# Designing a minibinder for the carbamoyl phosphate synthase small chain

The target is the small chain of bacterial carbamoyl phosphate synthase.

Target sequence: MKAILMLEDGKSFAGEGLGVEGEKIGELILNTAVVGYQEMMTDPANGGKILILTYPLIGNYGVAPKFNESKNVWLAGLAIKEKTRIFSNWQAKSSFDDFIKEQNLVTISEVDTRTLAVHLRQKGEILGIISTKNFEVKELLAKINDFKKKPAESLLPKISVSKPLHRGKEKAKYKIAVLDLGITNSIIRQLETLGCAITLLPYNTPSQEILRTKPKGLIISNGPEEDAGLKEVVNNIKPLINKLPILGISTGHQILAQALGAKITKLKLGHRGVNYPIHNPATYKGEITVQNHAYVVDTDSLNKIKEIKITGYNLNDRTVEEIESKKLKIIGTQYYPASPGFNEASDVFKRYIKMLGRSK

Starting binder: MKTIEELEKEFDELDEEFEALEDKIHALGMKAWATGEYEKYREPIQELNKKKDVVDAKTDAVVEELEEAKEREKQ

In silico complex, binder last:
Amino acid sequence: MKAILMLEDGKSFAGEGLGVEGEKIGELILNTAVVGYQEMMTDPANGGKILILTYPLIGNYGVAPKFNESKNVWLAGLAIKEKTRIFSNWQAKSSFDDFIKEQNLVTISEVDTRTLAVHLRQKGEILGIISTKNFEVKELLAKINDFKKKPAESLLPKISVSKPLHRGKEKAKYKIAVLDLGITNSIIRQLETLGCAITLLPYNTPSQEILRTKPKGLIISNGPEEDAGLKEVVNNIKPLINKLPILGISTGHQILAQALGAKITKLKLGHRGVNYPIHNPATYKGEITVQNHAYVVDTDSLNKIKEIKITGYNLNDRTVEEIESKKLKIIGTQYYPASPGFNEASDVFKRYIKMLGRSK
Amino acid sequence: MKTIEELEKEFDELDEEFEALEDKIHALGMKAWATGEYEKYREPIQELNKKKDVVDAKTDAVVEELEEAKEREKQ
């Protein structure tokens, strides 16, 4: 099946469609990781995006339900170099092709992803269209331009839980409210490993309704950036500052910082992958982190907030990666706190649980 | 046996000490980050972190004792 990827600046890439016919528009995002493609594809934070996987062979580890970070693929489309026809992962339950068809994901393969990556490093994360139906440059560019004219629809109503969802033991020591912006299963599993009871709340739950769940703490999850619903989330979080301990993860970190009066800025090219080194000035240790974001909290705006300490920086570009306030009882991480191993939780969650135990 | 009020005072004192140590560590860390003089500040930061760990352990003990005292009052 013939397919084309057209960028809003007129550059195009010919390729092969993988079993799902269609036409999809979205902002292009790059990921160079050699593993974790299923996790990246099912991260709700990538909602509405066209994901580019630049590793030469995709699908070599197959697909299994345990690697899903959510129920769905929220992507607009997928672009890859080449897929493997035979997968070698003993945990795999299905082929990559079956997964793409099951998710109705418009996918282009045989793309020169190296050239595409170089182009995006120069242009930033720009709009594109994948089509298996139309190969006319002028028509595809017109569709991209029409897409740009429309107000973006919020994805949060579709991604977030529609009503409260409870998990964990009735008698758990800590009951945590989670504002669901598109939480990943990895975050949920780590909290459950630590013995927490969790109430997943719709993204737009007002502050008073959050407090009515009588939580020991609040977590603001990862999720799509630039979503029209996020302004309401910031407004709903603002009254909760200093009322209970709050952990903000990735987009949730940005929401928390904005509620404190900081600004966010967009990176030319997002931090997306599994090998992002950060620096903690207090320990001098570098830590390799998992990241998936295009926005960062502005350092200068954050430095004006006396109660906040910046406790982590991206080693390469010096952008903010972690903030903390003992006084306000907050932790924010731009990176995803990753489990260090089987049945373990990231130090970030352990520090948060300790903060809950010390909270009045 | 200490009262809840006594334990809360102990907690507040340890919390203030912990925060003071964190402020010193952060200030030194930011100087190292700004100047690139990491070796100059490495040992001072390590010594402060050791002191912070001691305060942290004492705080954990007080929190446990406070939780026990509060449970006794509920009965």
């Amino acid at each position: 099946m013939k397919a084309i990827l057209m960028l809003e600046d007129g550059k195009s890439f010919a390729g092969e469609g993988l079993g799902v016919e269609g036409e999809k528009i979205g902002e292009l995002i790059l990921n160079t990781a050699v593993v974790g493609y299923q996790e990246m594809m099912t991260d709700p934070a990538n909602g509405g995006k066209i994901l580019i996987l630049t590793y030469p062979l995709i699908g070599n580890y197959g697909v299994a339900p345990k690697f899903n970070e959510s129920k769905n693929v929220w992507l607009a489309g997928l672009a890859i170099k080449e897929k493997t026809r035979i997968f070698s992962n003993w945990q795999a339950k299905s082929s990559f092709d079956d997964f793409i068809k099951e998710q109705n994901l418009v996918t282009i393969s045989e793309v020169d992803t190296r050239t595409l990556a170089v182009h995006l490093r120069q242009k930033g994360e720009i709009l594109g269209i994948i089509s298996t139906k139309n190969f006319e440059v002028k028509e595809l560019l017109a569709k991209i331009n029409d897409f740009k004219k429309k107000p973006a629809e919020s994805l949060l109503p579709k991604i977030s839980v529609s009503k409260p969802l409870h998990r964990g033991k009735e008698k758990a020591k800590y009951k945590i409210a989670v504002l669901d912006l598109g939480i990943t299963n990895s975050i949920i599993r780590q909290l459950e490993t630590l013995g927490c009871a969790i109430t997943l709340l719709p993204y737009n739950t007002p502050s008073q309704e959050i407090l009515r769940t009588k939580p020991k703490g609040l977590i603001i999850s990862n999720g799509p950036e630039e979503d029209a619903g996020l302004k309401e989330v910031v407004n709903n979080i603002k009254p909760l500052i200093n009322k209970l301990p709050i952990l903000g993860i990735s987009t949730g970190h940005q929401i928390l910082a904005q509620a404190l009066g900081a600004k966010i800025t967009k990176l030319k090219l997002g931090h997306r992958g599994v090998n992002y080194p950060i620096h903690n000035p207090a320990t001098y240790k570098g830590e390799i982190t998992v990241q998936n974001h295009a926005y960062v909290v502005d350092t200068d705006s954050l430095n004006k907030i006396k109660e906040i300490k910046i406790t982590g920086y991206n080693l390469n570009d010096r952008t903010v990666e972690e903030i903390e306030s003992k006084k306000l009882k907050i932790i924010g991480t731009q990176y995803y706190p990753a489990s260090p191993g089987f049945n373990e939780a990231s130090d970030v969650f352990k520090r948060y649980i300790k903060m809950l135990g010390r909270s009045k | 046996m200490k009262t809840i009020e006594e334990l809360e005072k102990e907690f507040d004192e340890l919390d203030e000490e912990f925060e003071a140590l964190e402020d010193k560590i952060h200030a030194l860390g930011m100087k190292a980050w700004a100047t690139g003089e990491y070796e100059k500040y490495r040992e001072p930061i390590q010594e402060l972190n050791k002191k912070k760990d001691v305060v942290d352990a004492k705080t954990d003990a007080v929190v446990e004792e406070l939780e026990e005292a509060k449970e006794r009052e509920k009965q």

All structures and binding outcomes here are computed predictions, and none has been measured in an experiment.

## I45W

What happens when I45, on the binder's second helix, becomes tryptophan? The replacement is expected to enhance affinity and is kept. Isoleucine rests against target Y284, while the larger indole also reaches T283 and hydrogen-bonds to the A282 backbone. Wider coverage of this loop probably outweighs the loss of backbone hydrogen bonds from binder Y38 and N49.

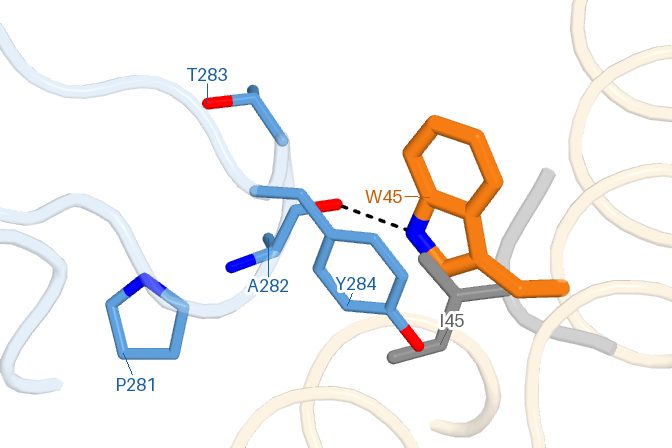
I45W beside target P281, A282, T283 and Y284, with the old side chain gray, the new one orange and target residues blue. The close-ups each come from a single predicted structure, whose polar contacts are dashed; only those that persist from model to model count as bonds in the text.

## D15P and F18R

How does the first helix respond to D15P with F18R? The predicted loss is large, and both are discarded. D15 forms a salt bridge with target K326, and F18 lies against that lysine, but the new design cannot be placed reliably. Proline may disrupt the helix, and arginine may be repelled by the lysine.

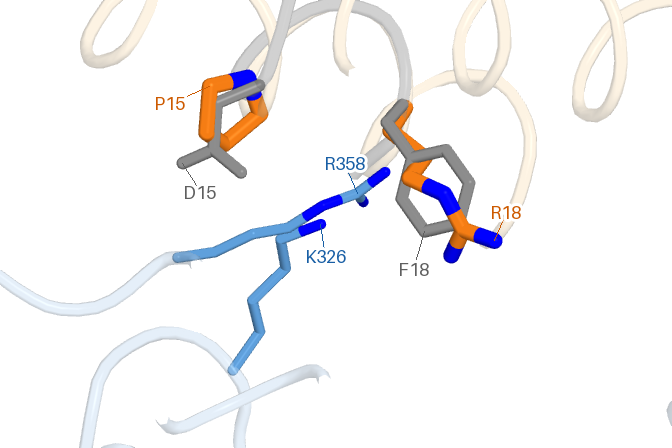
D15P and F18R, overlaid on the earlier design's pose, near target K326 and R358.

## W45M and D60W

What about W45M and D60W, both on the second helix? This design is predicted to bind far worse and is dropped. It gives up the indole that hydrogen-bonds to target A282 and the carboxylate that pairs with target R358. With no trustworthy bound structure, the blame cannot be divided.

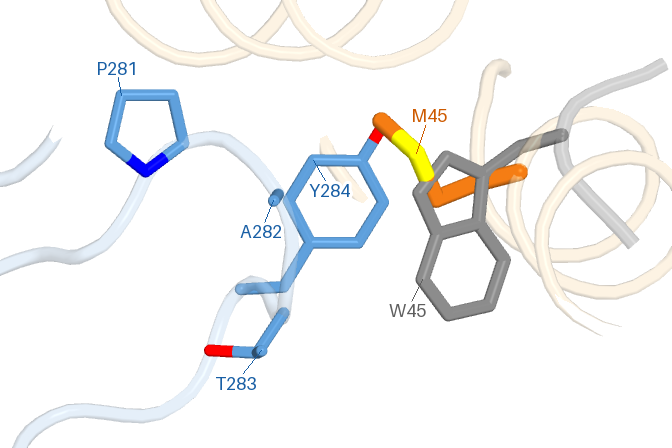
W45M beside target P281, A282, T283 and Y284.

## E22W

Does tryptophan suit position 22 on the first helix? E22W brings a predicted gain and joins W45 in the best design so far. Glutamate only grazes target K309 and K326, and in the starting design sits near the like-charged E324. Tryptophan lies across target K309, T311 and E324, plausibly using their hydrocarbon portions as a platform.

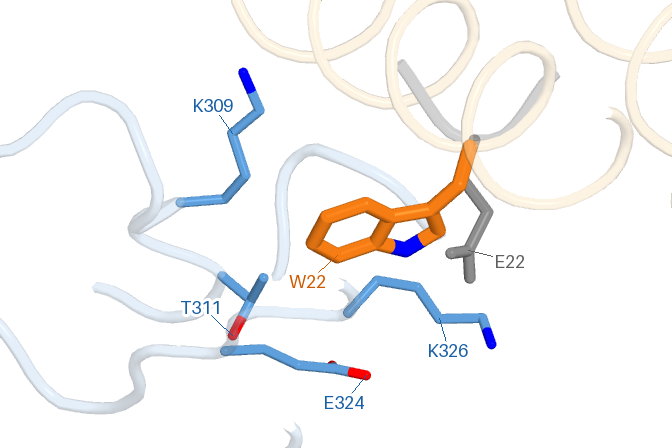
E22W among target K309, T311, E324 and K326.

## K52Y

What does K52Y do on the second helix? It is predicted to be beneficial and is carried forward. The lysine has no lasting contact with the target, and tyrosine only brushes target K326, so direct contacts explain little. Removing a positive charge near that lysine may help.

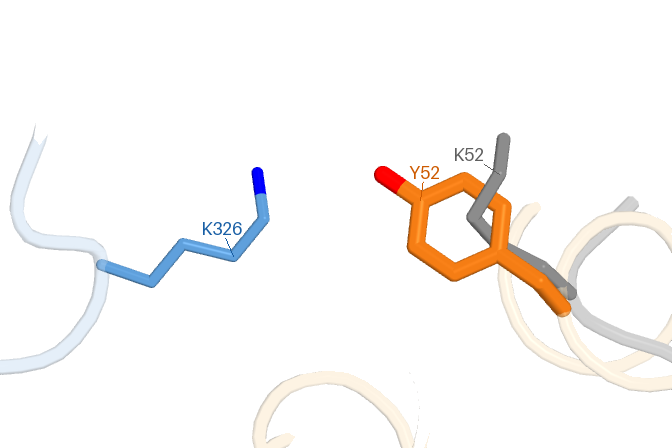
K52Y near target K326.

## W22E

With Y52 in place, what follows from W22E? The reversal is expected to reduce affinity sharply, so W22 stays. Glutamate forms a salt bridge with target K326, but abandons the packing on K309 and T311 and brings negative charge close to E324. Binder F18 also slips off K326. Broad surface coverage seems worth more here than an ion pair.

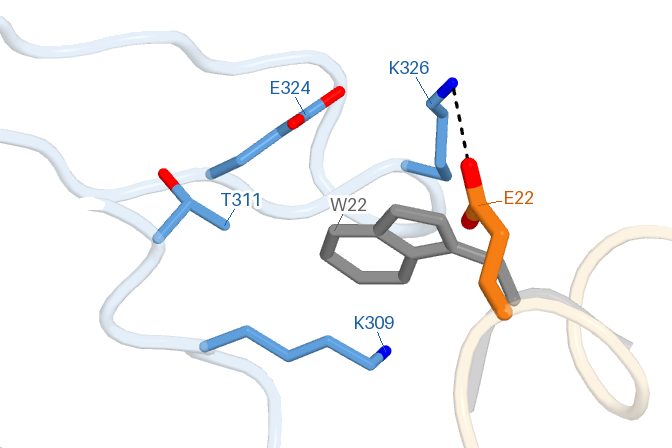
W22E among target K309, T311, E324 and K326.

## F18Y and T59L

How do F18Y on the first helix and T59L on the second fare together? The pair is superior by the score, and both are kept. Y18 still lies against target K326, and its added hydroxyl hydrogen-bonds to R358. Leucine, like threonine, rests on R358, but offers more nonpolar surface. Binder Y52 now packs against K326 and hydrogen-bonds to it. Either replacement could account for the gain.

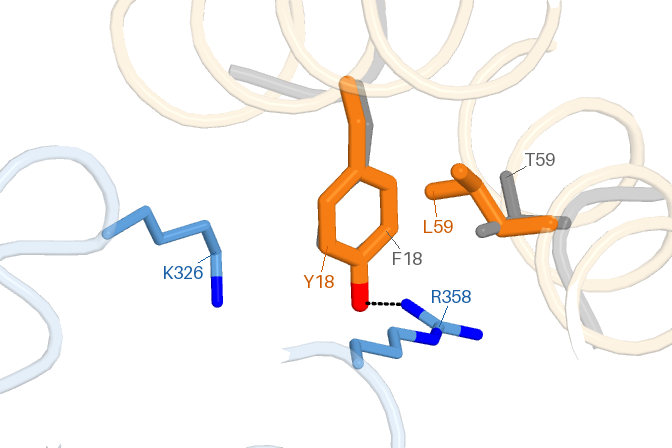
F18Y and T59L with target K326 and R358.

## Y18E and W33H

What is the effect of Y18E with W33H, both on the first helix? The design is predicted to bind worse and is set aside. E18 makes a salt bridge with target R358 but no longer covers K326. W33 packs against target H279, Y313 and R318, which the smaller histidine only skims. Lost aromatic surface at either site could be responsible.

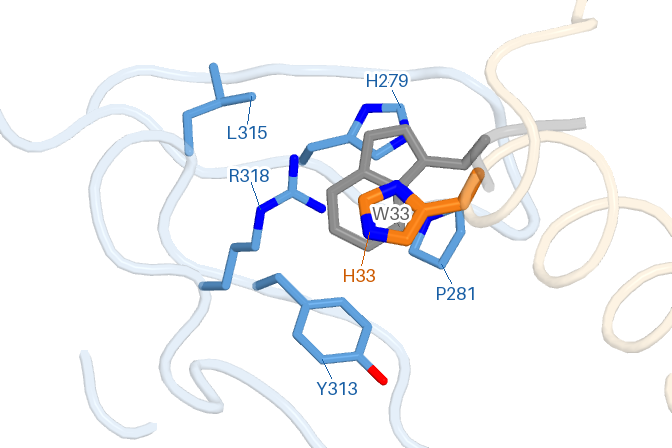
W33H near target H279, P281, Y313, L315 and R318.

## M30K and W33H

What if W33H comes with M30K, one helical turn away? The result is a large predicted loss, and neither is kept. Methionine lies on target P281 and Y313, whereas lysine leaves them and scarcely reaches N303. H33 touches P281 and Y313 but lacks tryptophan's packing on H279 and R318. Shedding two nonpolar side chains probably leaves this patch poorly covered.

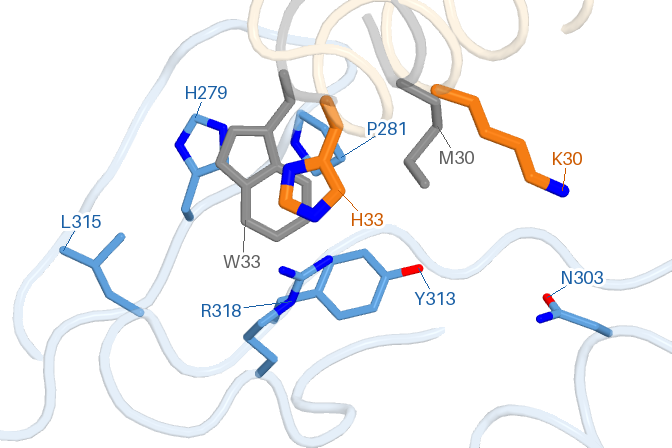
M30K and W33H near target H279, P281, N303, Y313, L315 and R318.

## W22E and Y52K

How does the binder do with W22E and Y52K, which restore two starting residues? It is far inferior by the score, and both aromatics stay. E22 only grazes target K326, where tryptophan spans K309, T311, E324 and K326. K52 loses tyrosine's packing and hydrogen bond with K326, and binder Y18 loses its bond to R358. This agrees with the earlier single replacements at both positions.

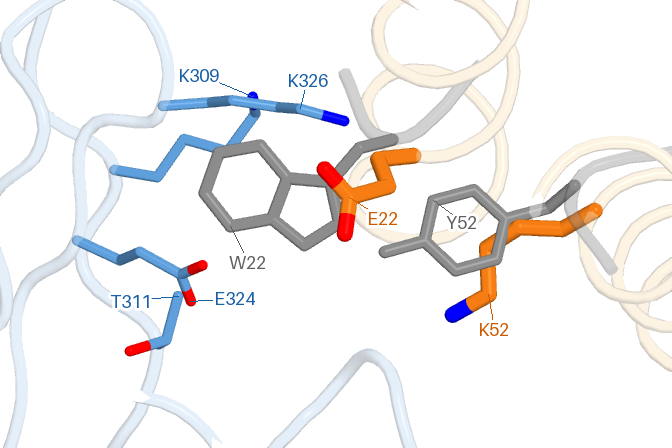
W22E and Y52K with target K309, T311, E324 and K326.

## D56P

What does proline do at position 56, within the second helix? D56P is predicted to be strongly deleterious and is rejected. Aspartate forms salt bridges with K354 and R358 on a target helix, and its backbone hydrogen-bonds to R358. Proline has only glancing contact with R358, and binder Y18 also lets go of that arginine. Lost charge and a distorted helix are both plausible causes.

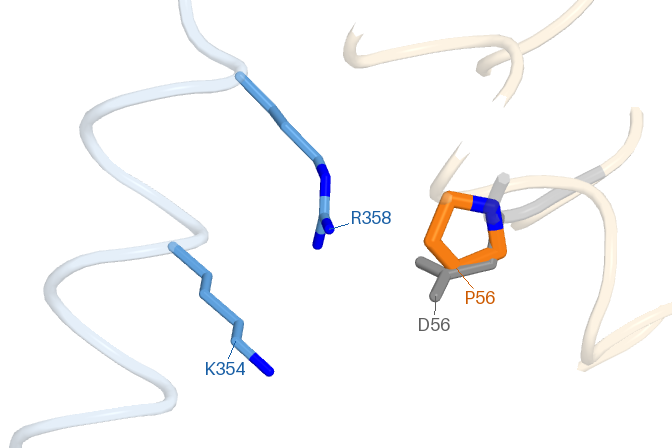
D56P facing target K354 and R358.

## E8S, E19I, I25A and D56E

What comes of E8S, E19I and I25A on the first helix, with D56E on the second? Together they are expected to reduce affinity greatly, and none is retained. Position 8 stays clear of the target, position 19 shifts from target K327 to K326, and alanine at 25 gives up most of isoleucine's contact with A282. E56 keeps the salt bridges with K354 and R358 but not the backbone hydrogen bond, while binder Y52 leaves K326. No single cause can be picked out.

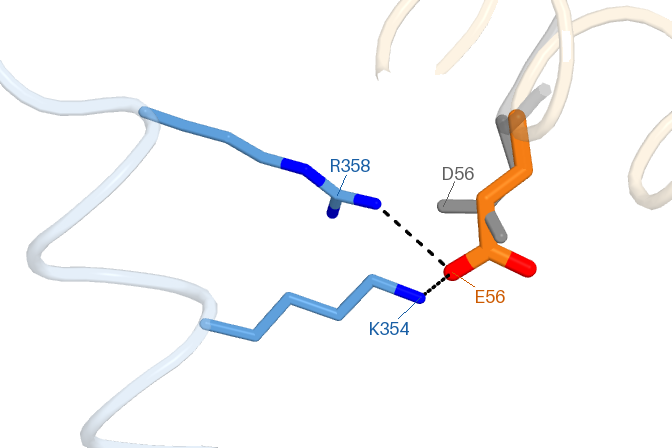
D56E facing target K354 and R358.

## W33H

What does W33H do alone? It gives a predicted loss, so W33 remains. Histidine holds on to target H279 but not Y313 or R318, apparently too small to span them in this setting. The drop is milder than with M30K added, suggesting that the lysine carries its own cost in that pair.

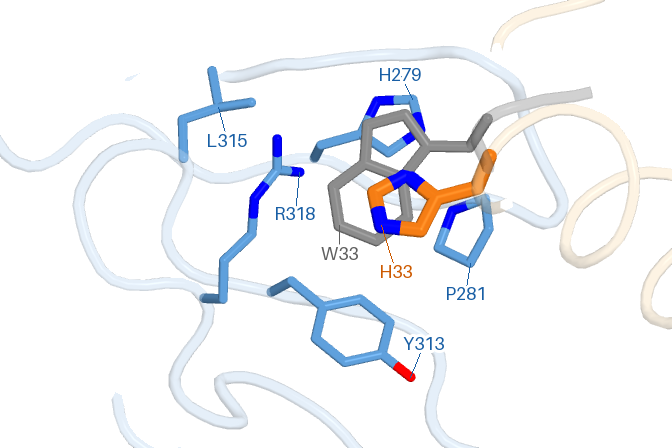
W33H near target H279, P281, Y313, L315 and R318.

## G29A, M30K, W33H and W45T

How do G29A, M30K, W33H and W45T behave together? This design is predicted to bind better and becomes the best design so far. Alanine packs against target P281 and A282, which glycine scarcely engages. K30 trades methionine's contacts for target N303. H33 lies against Y313 and hydrogen-bonds to R318 through both side chain and backbone. T45 loses the indole's hydrogen bond but rests on A282 and Y284.

Since M30K with W33H scores poorly on its own, G29A, W45T or both must change the picture. Perhaps they let the binder settle differently against the target loop.

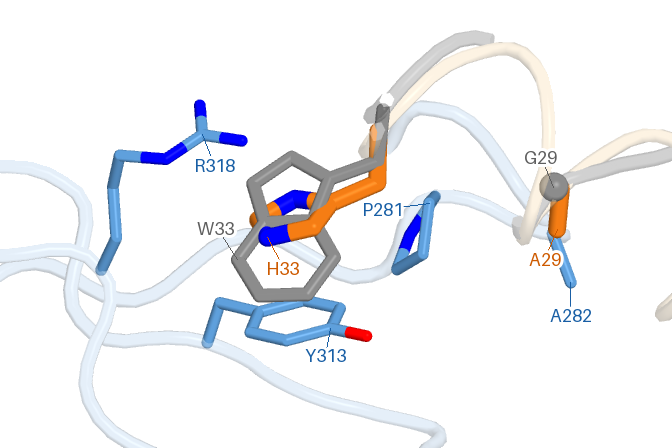
G29A and W33H near target P281, A282, Y313 and R318, with the old binder overlaid on the new pose.

## What the target wants

The best design overall carries F18Y, E22W, G29A, M30K, W33H, W45T, K52Y and T59L. It is predicted to bind far better than the starting binder, with a confidently modelled interface.

Final binder: MKTIEELEKEFDELDEEYEALWDKIHALAKKAHATGEYEKYREPTQELNKKYDVVDAKLDAVVEELEEAKEREKQ

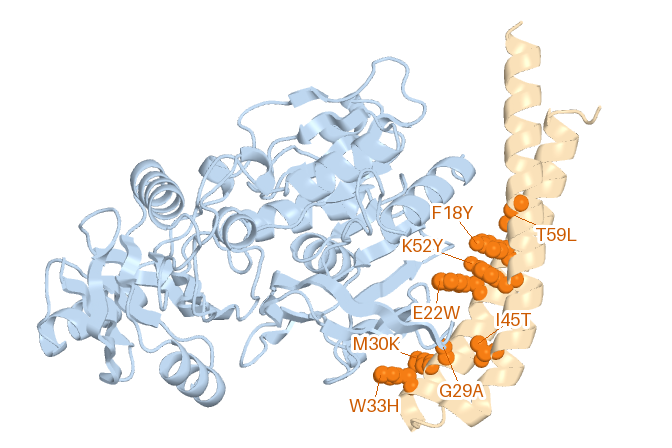
The final complex, with the target pale blue, the binder pale orange and side chains that differ from the start as orange spheres.

The predictions favor aromatic side chains around target K326: tryptophan at binder position 22, reaching across K309, T311 and E324, and tyrosine at 52. Tyrosine at 18 links K326 to R358 and is supported jointly with leucine at 59. Target K354 and R358 are met by aspartates at binder positions 56 and 60.

Around target H279 to Y284, Y313 and R318, the preference depends on the combination. Binder M30, W33 and W45 make a workable bulky set, but A29, K30, H33 and T45 together score better, with I25 and Y38 packing alongside.

The predictions argue against proline within the helices, glutamate at 22 and lysine at 52. They also disfavor histidine at 33, with or without lysine at 30, while G29 and W45 remain.